Substitutions in a minibinder against Rickettsia conorii RC0915

A helix-borne tyrosine, offering both a ring to pack against and a hydroxyl for hydrogen bonds, stands out at this site on RC0915, an uncharacterized protein of Rickettsia conorii. All structures and binding outcomes here are computed predictions, with no experimental measurements behind them.

The target sequence: MSVQNICSTKAYDMLISNDNAFLVDVRTREEWQQVGIPHLDNKNKVIFLSWQLNKDFEDNFLSIVNDKIHAIIFFLCRSGYRSFIAANFITNIGYKNCYNISDGFEGNNQDKGWKQNNLPWQF

The starting binder, 94 residues long: NNKSYEELKEELKELLLSGNFNKEKIEKIKEVIAKIPAKDKEEAKILKQLVKALKIMQKVYPEEQLRMGMKEIAVMILRNFLGVEDEALIEKVR

Predicted structure:
């Protein structure tokens, strides 16, 4: 297993510079609605798929990402812990270019996160 | 001595609310989850994924990150699996 941690600013740079890069937001629907969501100009690159108690997480992911096993995939949650677990779930089914956005959407004890780094986001 | 579905869920709730998520506590939490008799196939998959998530964290996180990750997982289990509605009680775990 080799999920790499990456900060939100570096992940954003890679997302906007690589056609084959995707962002998976694994937060809950409530968090998406109440806290906001990340924004990319190419909305097809943002996938909203909750990991939390989602018995079908891997199957749902496959139905969306399908045969793009070489895609670069960045996993995002609130503070980097749930998304690391989710990234490991997907690495375990064969996706070898999974990254965890370790500072998350809202930051943690170490770093500011997507919102406080002024990366694009919306309600 | 087979504990009921409700007794095991109550034991899980007590373990999570008491905090102190060291390796020994996490092993106990995994044991209790593994004993819960799933009420249907959907719940069986959820319980399996919870154990898998705990195993991943134990394998890959140093102790401080493990403790912080366990707080996230504990809140999720309390709120969404066990149905605890007292948000003040849940916030004490964070």
């Amino acid at each position: 297993m080799s999920v790499q941690n990456i900060c939100s600013t570096k992940a954003y740079d890679m997302l906007i510079s690589n056609d084959n890069a995707f962002l998976v937001d694994v937060r809950t629907r409530e968090e998406w609605q109440q806290v906001g969501i990340p924004h990319l100009d190419n909305k097809n690159k943002v996938i909203f798929l909750s990991w939390q108690l989602n018995k079908d997480f891997e199957d749902n992911f496959l139905s969306i990402v399908n045969d793009k096993i070489h895609a670069i995939i960045f996993f995002l949650c609130r503070s980097g812990y749930r998304s690391f677990i989710a990234a490991n779930f997907i690495t375990n089914i064969g996706y070898k270019n999974c990254y965890n956005i370790s500072d998350g959407f809202e930051g943690n004890n170490q770093d500011k996160g997507w919102k406080q780094n002024n990366l694009p986001w919306q309600f | 001595n087979n504990k009921s579905y409700e007794e095991l869920k109550e034991e899980l709730k007590e373990l999570l609310l008491s905090g102190n998520f060291n390796k020994e506590k996490i092993e106990k939490i995994k044991e209790v989850i593994a004993k819960i008799p799933a009420k249907d196939k959907e719940e069986a998959k959820i319980l399996k994924q919870l154990v898998k998530a705990l195993k991943i964290m134990q394998k890959v996180y140093p102790e401080e990150q493990l403790r912080m990750g366990m707080k996230e997982i504990a809140v999720m289990i309390l709120r969404n699996f066990l149905g605890v509605e007292d948000e003040a009680l849940i916030e004490k775990v964070r």

Each candidate makes one substitution in the parent, the best binder so far.

Binder Q65, in helix 4, only grazes target Y81. What does Q65M do to affinity?

Prediction: It leaves it about the same, and the parent stays. Methionine packs against Y81, but elsewhere contacts are both gained and lost, perhaps cancelling out.

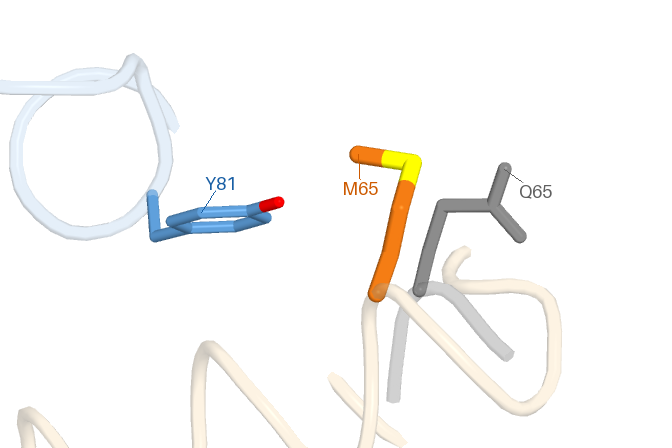
Q65M beside target Y81, with the old side chain gray, the new one orange and target residues blue. Throughout, dashed lines are the polar contacts of just the one model drawn; a bond that most other predictions lack is treated as absent in the text.

Binder Y61, in a loop, rests against target Y81 and F84. Suppose Y61F were introduced: what would happen to binding?

Prediction: It would likely improve, and this candidate becomes the parent. Phenylalanine keeps both aromatic partners, so the ring seems sufficient, though the contacts do not explain the gain.

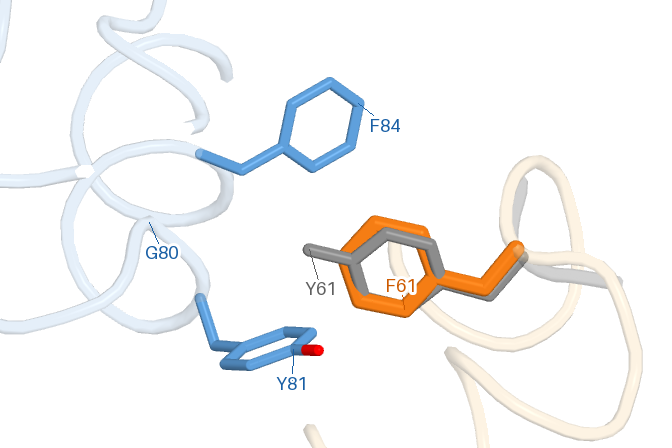
Y61F with target G80, Y81 and F84.

Binder Q49, in helix 3, touches target W51, L53 and F89, and hydrogen-bonds to W51 and the N54 backbone. With Q49P, is binding predicted to drop?

Prediction: No, it is predicted to rise, and Q49P is kept. Proline retains only F89, while binder K45 gains a salt bridge to target D59, binder I46 reaches target L53, and binder K52 hydrogen-bonds to target N92. Proline often bends a helix, so it may reseat this one favorably, although binder A53 and I56 lose contacts.

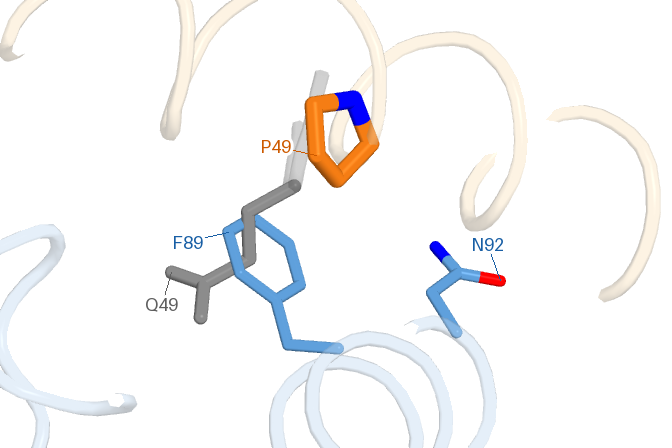
Q49P with target F89 and N92, the old binder overlaid on the new pose.

Binder K52, in helix 3, lies against target N92 and hydrogen-bonds to it. How does K52R compare with the parent?

Prediction: It probably matches the parent, which stays. Arginine makes the same contacts, suggesting that either long donor serves.

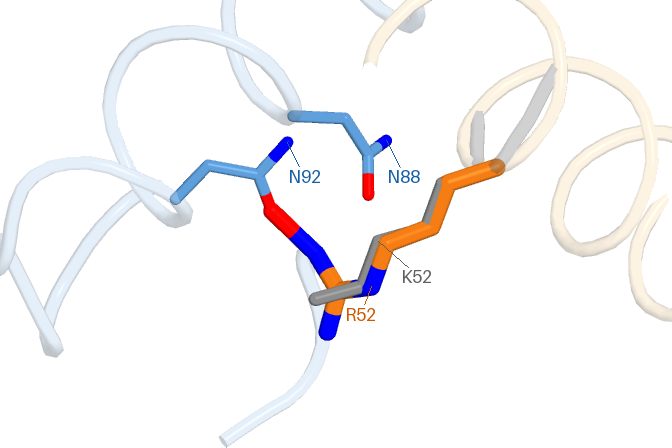
K52R with target N88 and N92.

Binder G69, in helix 4, just brushes target Y81. Would G69Y be expected to raise or lower binding?

Prediction: Lower it greatly, most likely, so glycine stays. Tyrosine meets Y81 and hydrogen-bonds to the target S79 backbone, but binder L50 loses target L53 and binder K52 loses target N92. Bulk here may lever helix 3 out of place.

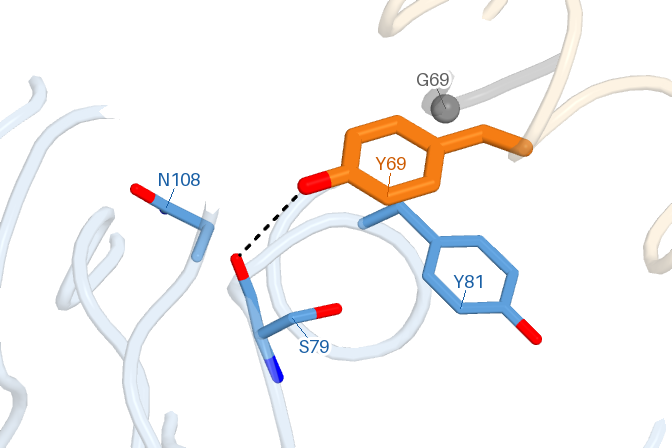
G69Y with target S79, Y81 and N108.

Binder M68, in helix 4, leans on target Y81. What does M68E do to affinity?

Prediction: It raises it, and M68E joins the parent. Glutamate packs against target Y81 and N109 and hydrogen-bonds to both, including the N109 backbone. Its carboxylate probably satisfies donors that methionine leaves unused, while its stem preserves the packing.

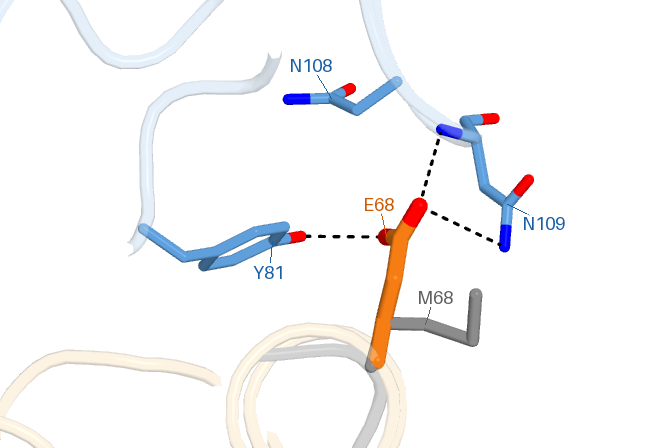
M68E with target Y81, N108 and N109.

The binder's own F81, in helix 4, has only glancing contact with target L53. Suppose F81Y were introduced: what would happen to binding?

Prediction: Probably little change, and it is not kept. Tyrosine also scarcely reaches L53, so the added hydroxyl seems too peripheral to matter.

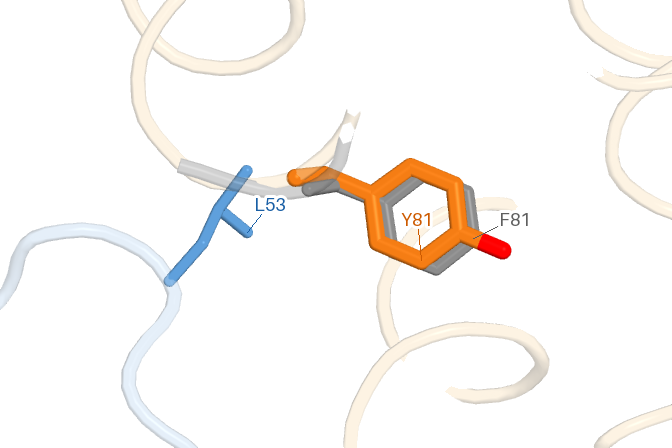
Binder F81Y beside target L53.

Binder N80, in helix 4, sits against target Q52 and hydrogen-bonds to its backbone. Assuming N80Q, is binding predicted to drop?

Prediction: Yes, it is predicted to drop, so asparagine stays. Glutamine moves both interactions to target L53, and binder I46, L50 and A53 each lose packing. The extra methylene probably shifts the fit along this target loop.

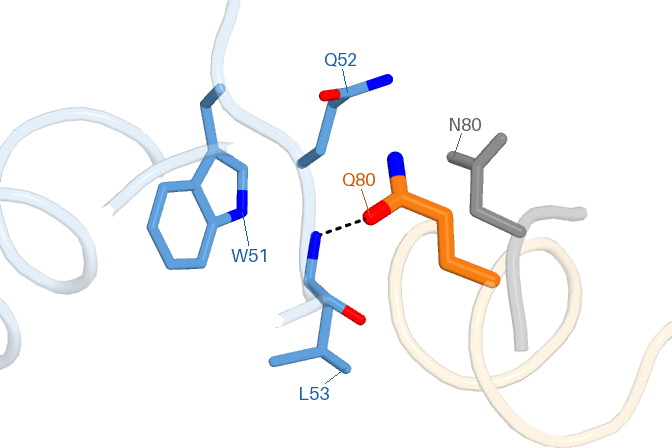
N80Q with target W51, Q52 and L53.

Binder E42, in helix 3, touches target K55. How does the charge reversal E42K compare with the parent?

Prediction: It probably binds about as well, and is not adopted. Lysine still touches K55, which gains a salt bridge with binder D40, possibly offsetting the added positive charge.

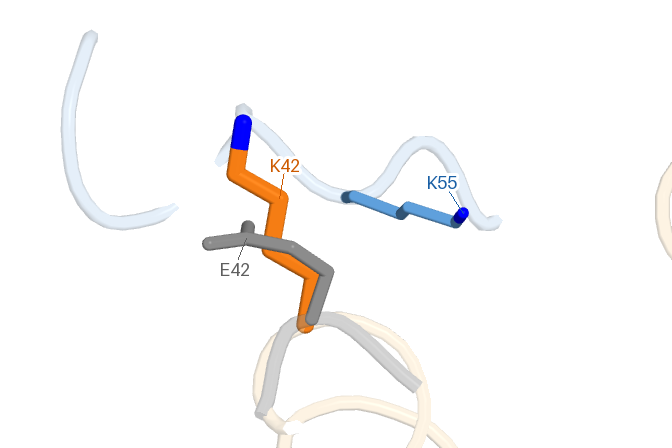
E42K beside target K55.

Binder F61 packs from its loop against target Y81 and F84. Would the reversion F61Y raise or lower binding?

Prediction: Neither, most likely, so phenylalanine stays. Tyrosine keeps both partners and adds a hydrogen bond to target N5, while binder L50 and M57 lose some packing. Phenylalanine's earlier advantage may therefore depend on the surrounding sequence.

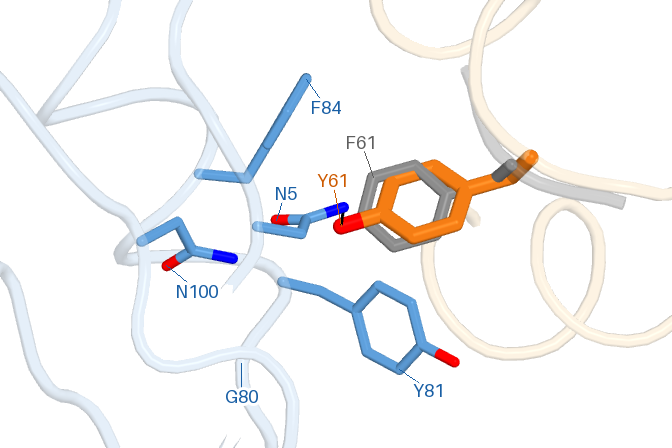
F61Y with target N5, Y81, F84 and N100.

Binder I73, in helix 4, nestles against target R82 and I85. What does I73R do to affinity?

Prediction: It reduces it sharply, and the parent stays. No reliable bound arrangement emerges, so new contacts cannot be read. A long positive side chain plausibly disrupts nonpolar packing and repels target R82.

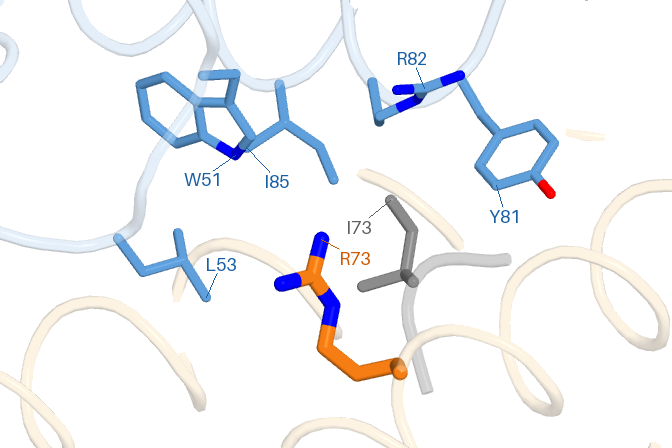
I73R with target W51, L53, Y81, R82 and I85.

Binder K52 hydrogen-bonds from helix 3 to target N92. Suppose K52N were introduced: what would happen to binding?

Prediction: Probably very little, and lysine stays. The shorter asparagine makes no lasting target contact, while binder D40 gains a salt bridge to target K55. The N92 bond appears dispensable or easily compensated.

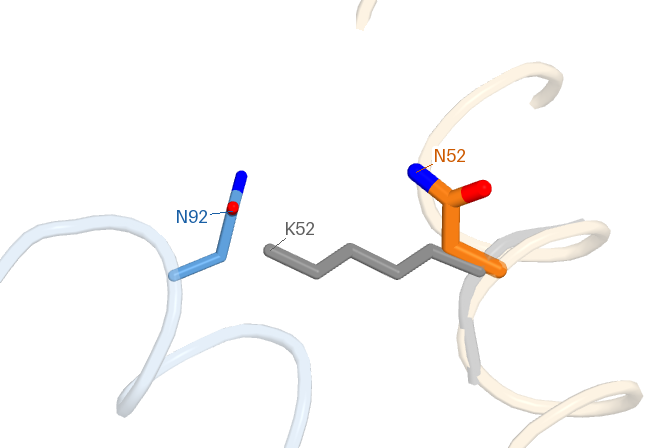
K52N beside target N92.

Binder L50, in helix 3, contacts target L53 and F89. Assuming L50E, is binding predicted to drop?

Prediction: Yes, steeply, so leucine stays. The binder cannot be placed on the target with confidence. A likely reason is the cost of stripping water from a carboxylate between nonpolar side chains.

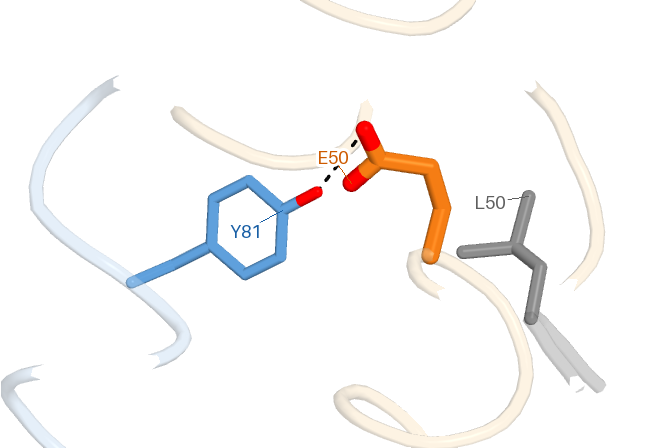
L50E with target Y81, the old binder overlaid on the new pose.

Binder A53, in helix 3, sits against target I85 and N88. How does A53Y compare with the parent?

Prediction: It probably falls far short, and alanine stays. Tyrosine keeps both partners, adds target F89 and hydrogen-bonds to the N88 backbone, yet binder L50, K52 and M57 lose contacts. The large ring probably wedges its neighbors away from the target.

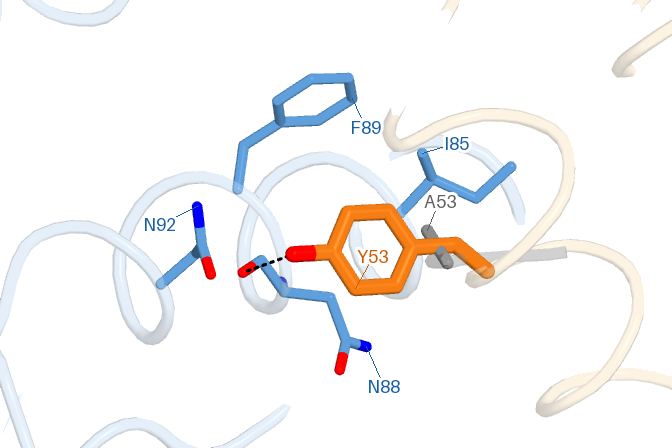
A53Y with target I85, N88, F89 and N92.

Binder I46, in helix 3, lies against target L53 and K55. Would I46W be expected to raise or lower binding?

Prediction: Lower it, most likely, so isoleucine stays. Tryptophan keeps L53 and trades K55 for target F89, while binder L50 loses target L53 and binder E68 loses its packing with target N109. The indole may crowd a patch that is already filled.

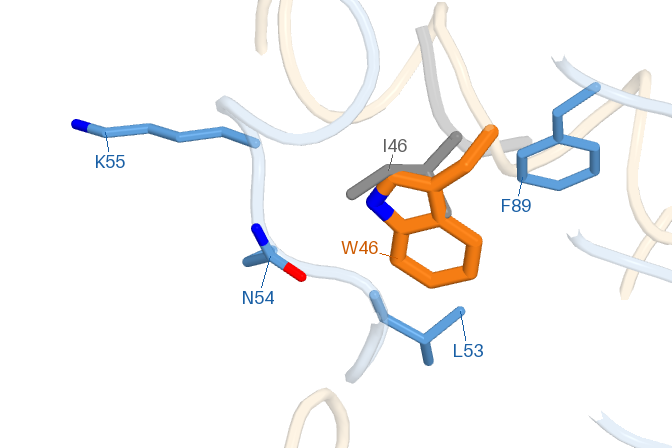
I46W with target L53, N54, K55 and F89.

Binder K52 still hydrogen-bonds to target N92. With E68 now in the parent, what does K52R do to affinity?

Prediction: It again leaves it about level, and is not kept. Arginine preserves the N92 bond, consistent with a tolerant position.

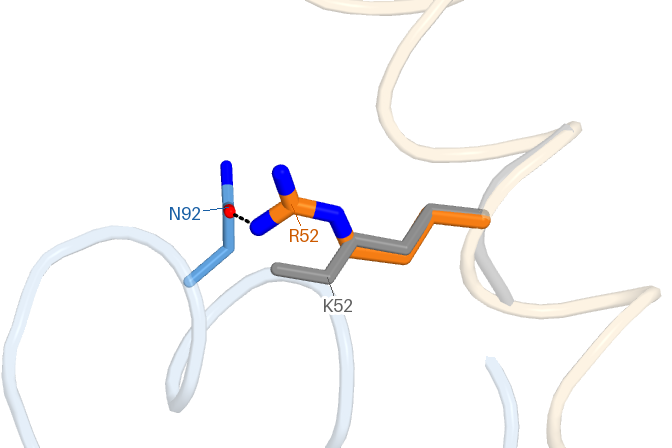
K52R beside target N92.

The best design, Q49P/Y61F/M68E, is predicted to bind far better than the start, with a confidently modelled interface. Its sequence: NNKSYEELKEELKELLLSGNFNKEKIEKIKEVIAKIPAKDKEEAKILKPLVKALKIMQKVFPEEQLREGMKEIAVMILRNFLGVEDEALIEKVR

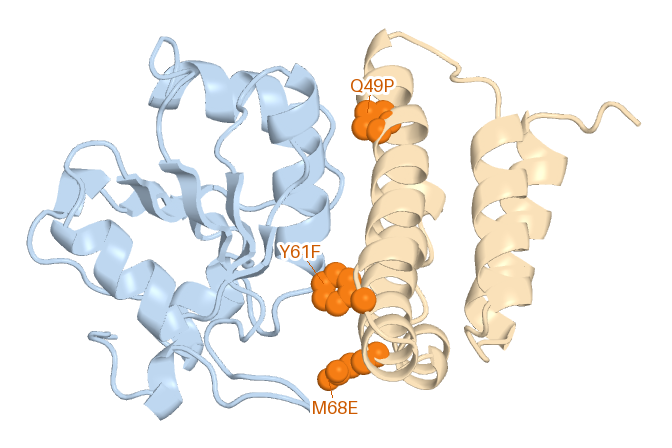
The final complex, with the target pale blue, the binder pale orange and the substituted side chains as orange spheres.

The predictions favor a binder that covers target L53, Y81, F84, I85 and F89 with closely fitted nonpolar side chains. On the binder, that means aliphatic residues at 46, 50 and 73, proline at 49 and an aromatic ring at 61. Binder I56, M57, V60 and M76 also line this surface but are untested. Around it, the predictions favor glutamate at 68 for target Y81 and N109, and asparagine over glutamine at 80 for the target Q52 backbone.

Binder positions 42, 52, 65 and 81 tolerate the substitutions tried, without predicted gain. The changes to avoid are charge at 50 or 73 and large rings at 46, 53 or 69, where new local contacts appear to cost the fit elsewhere.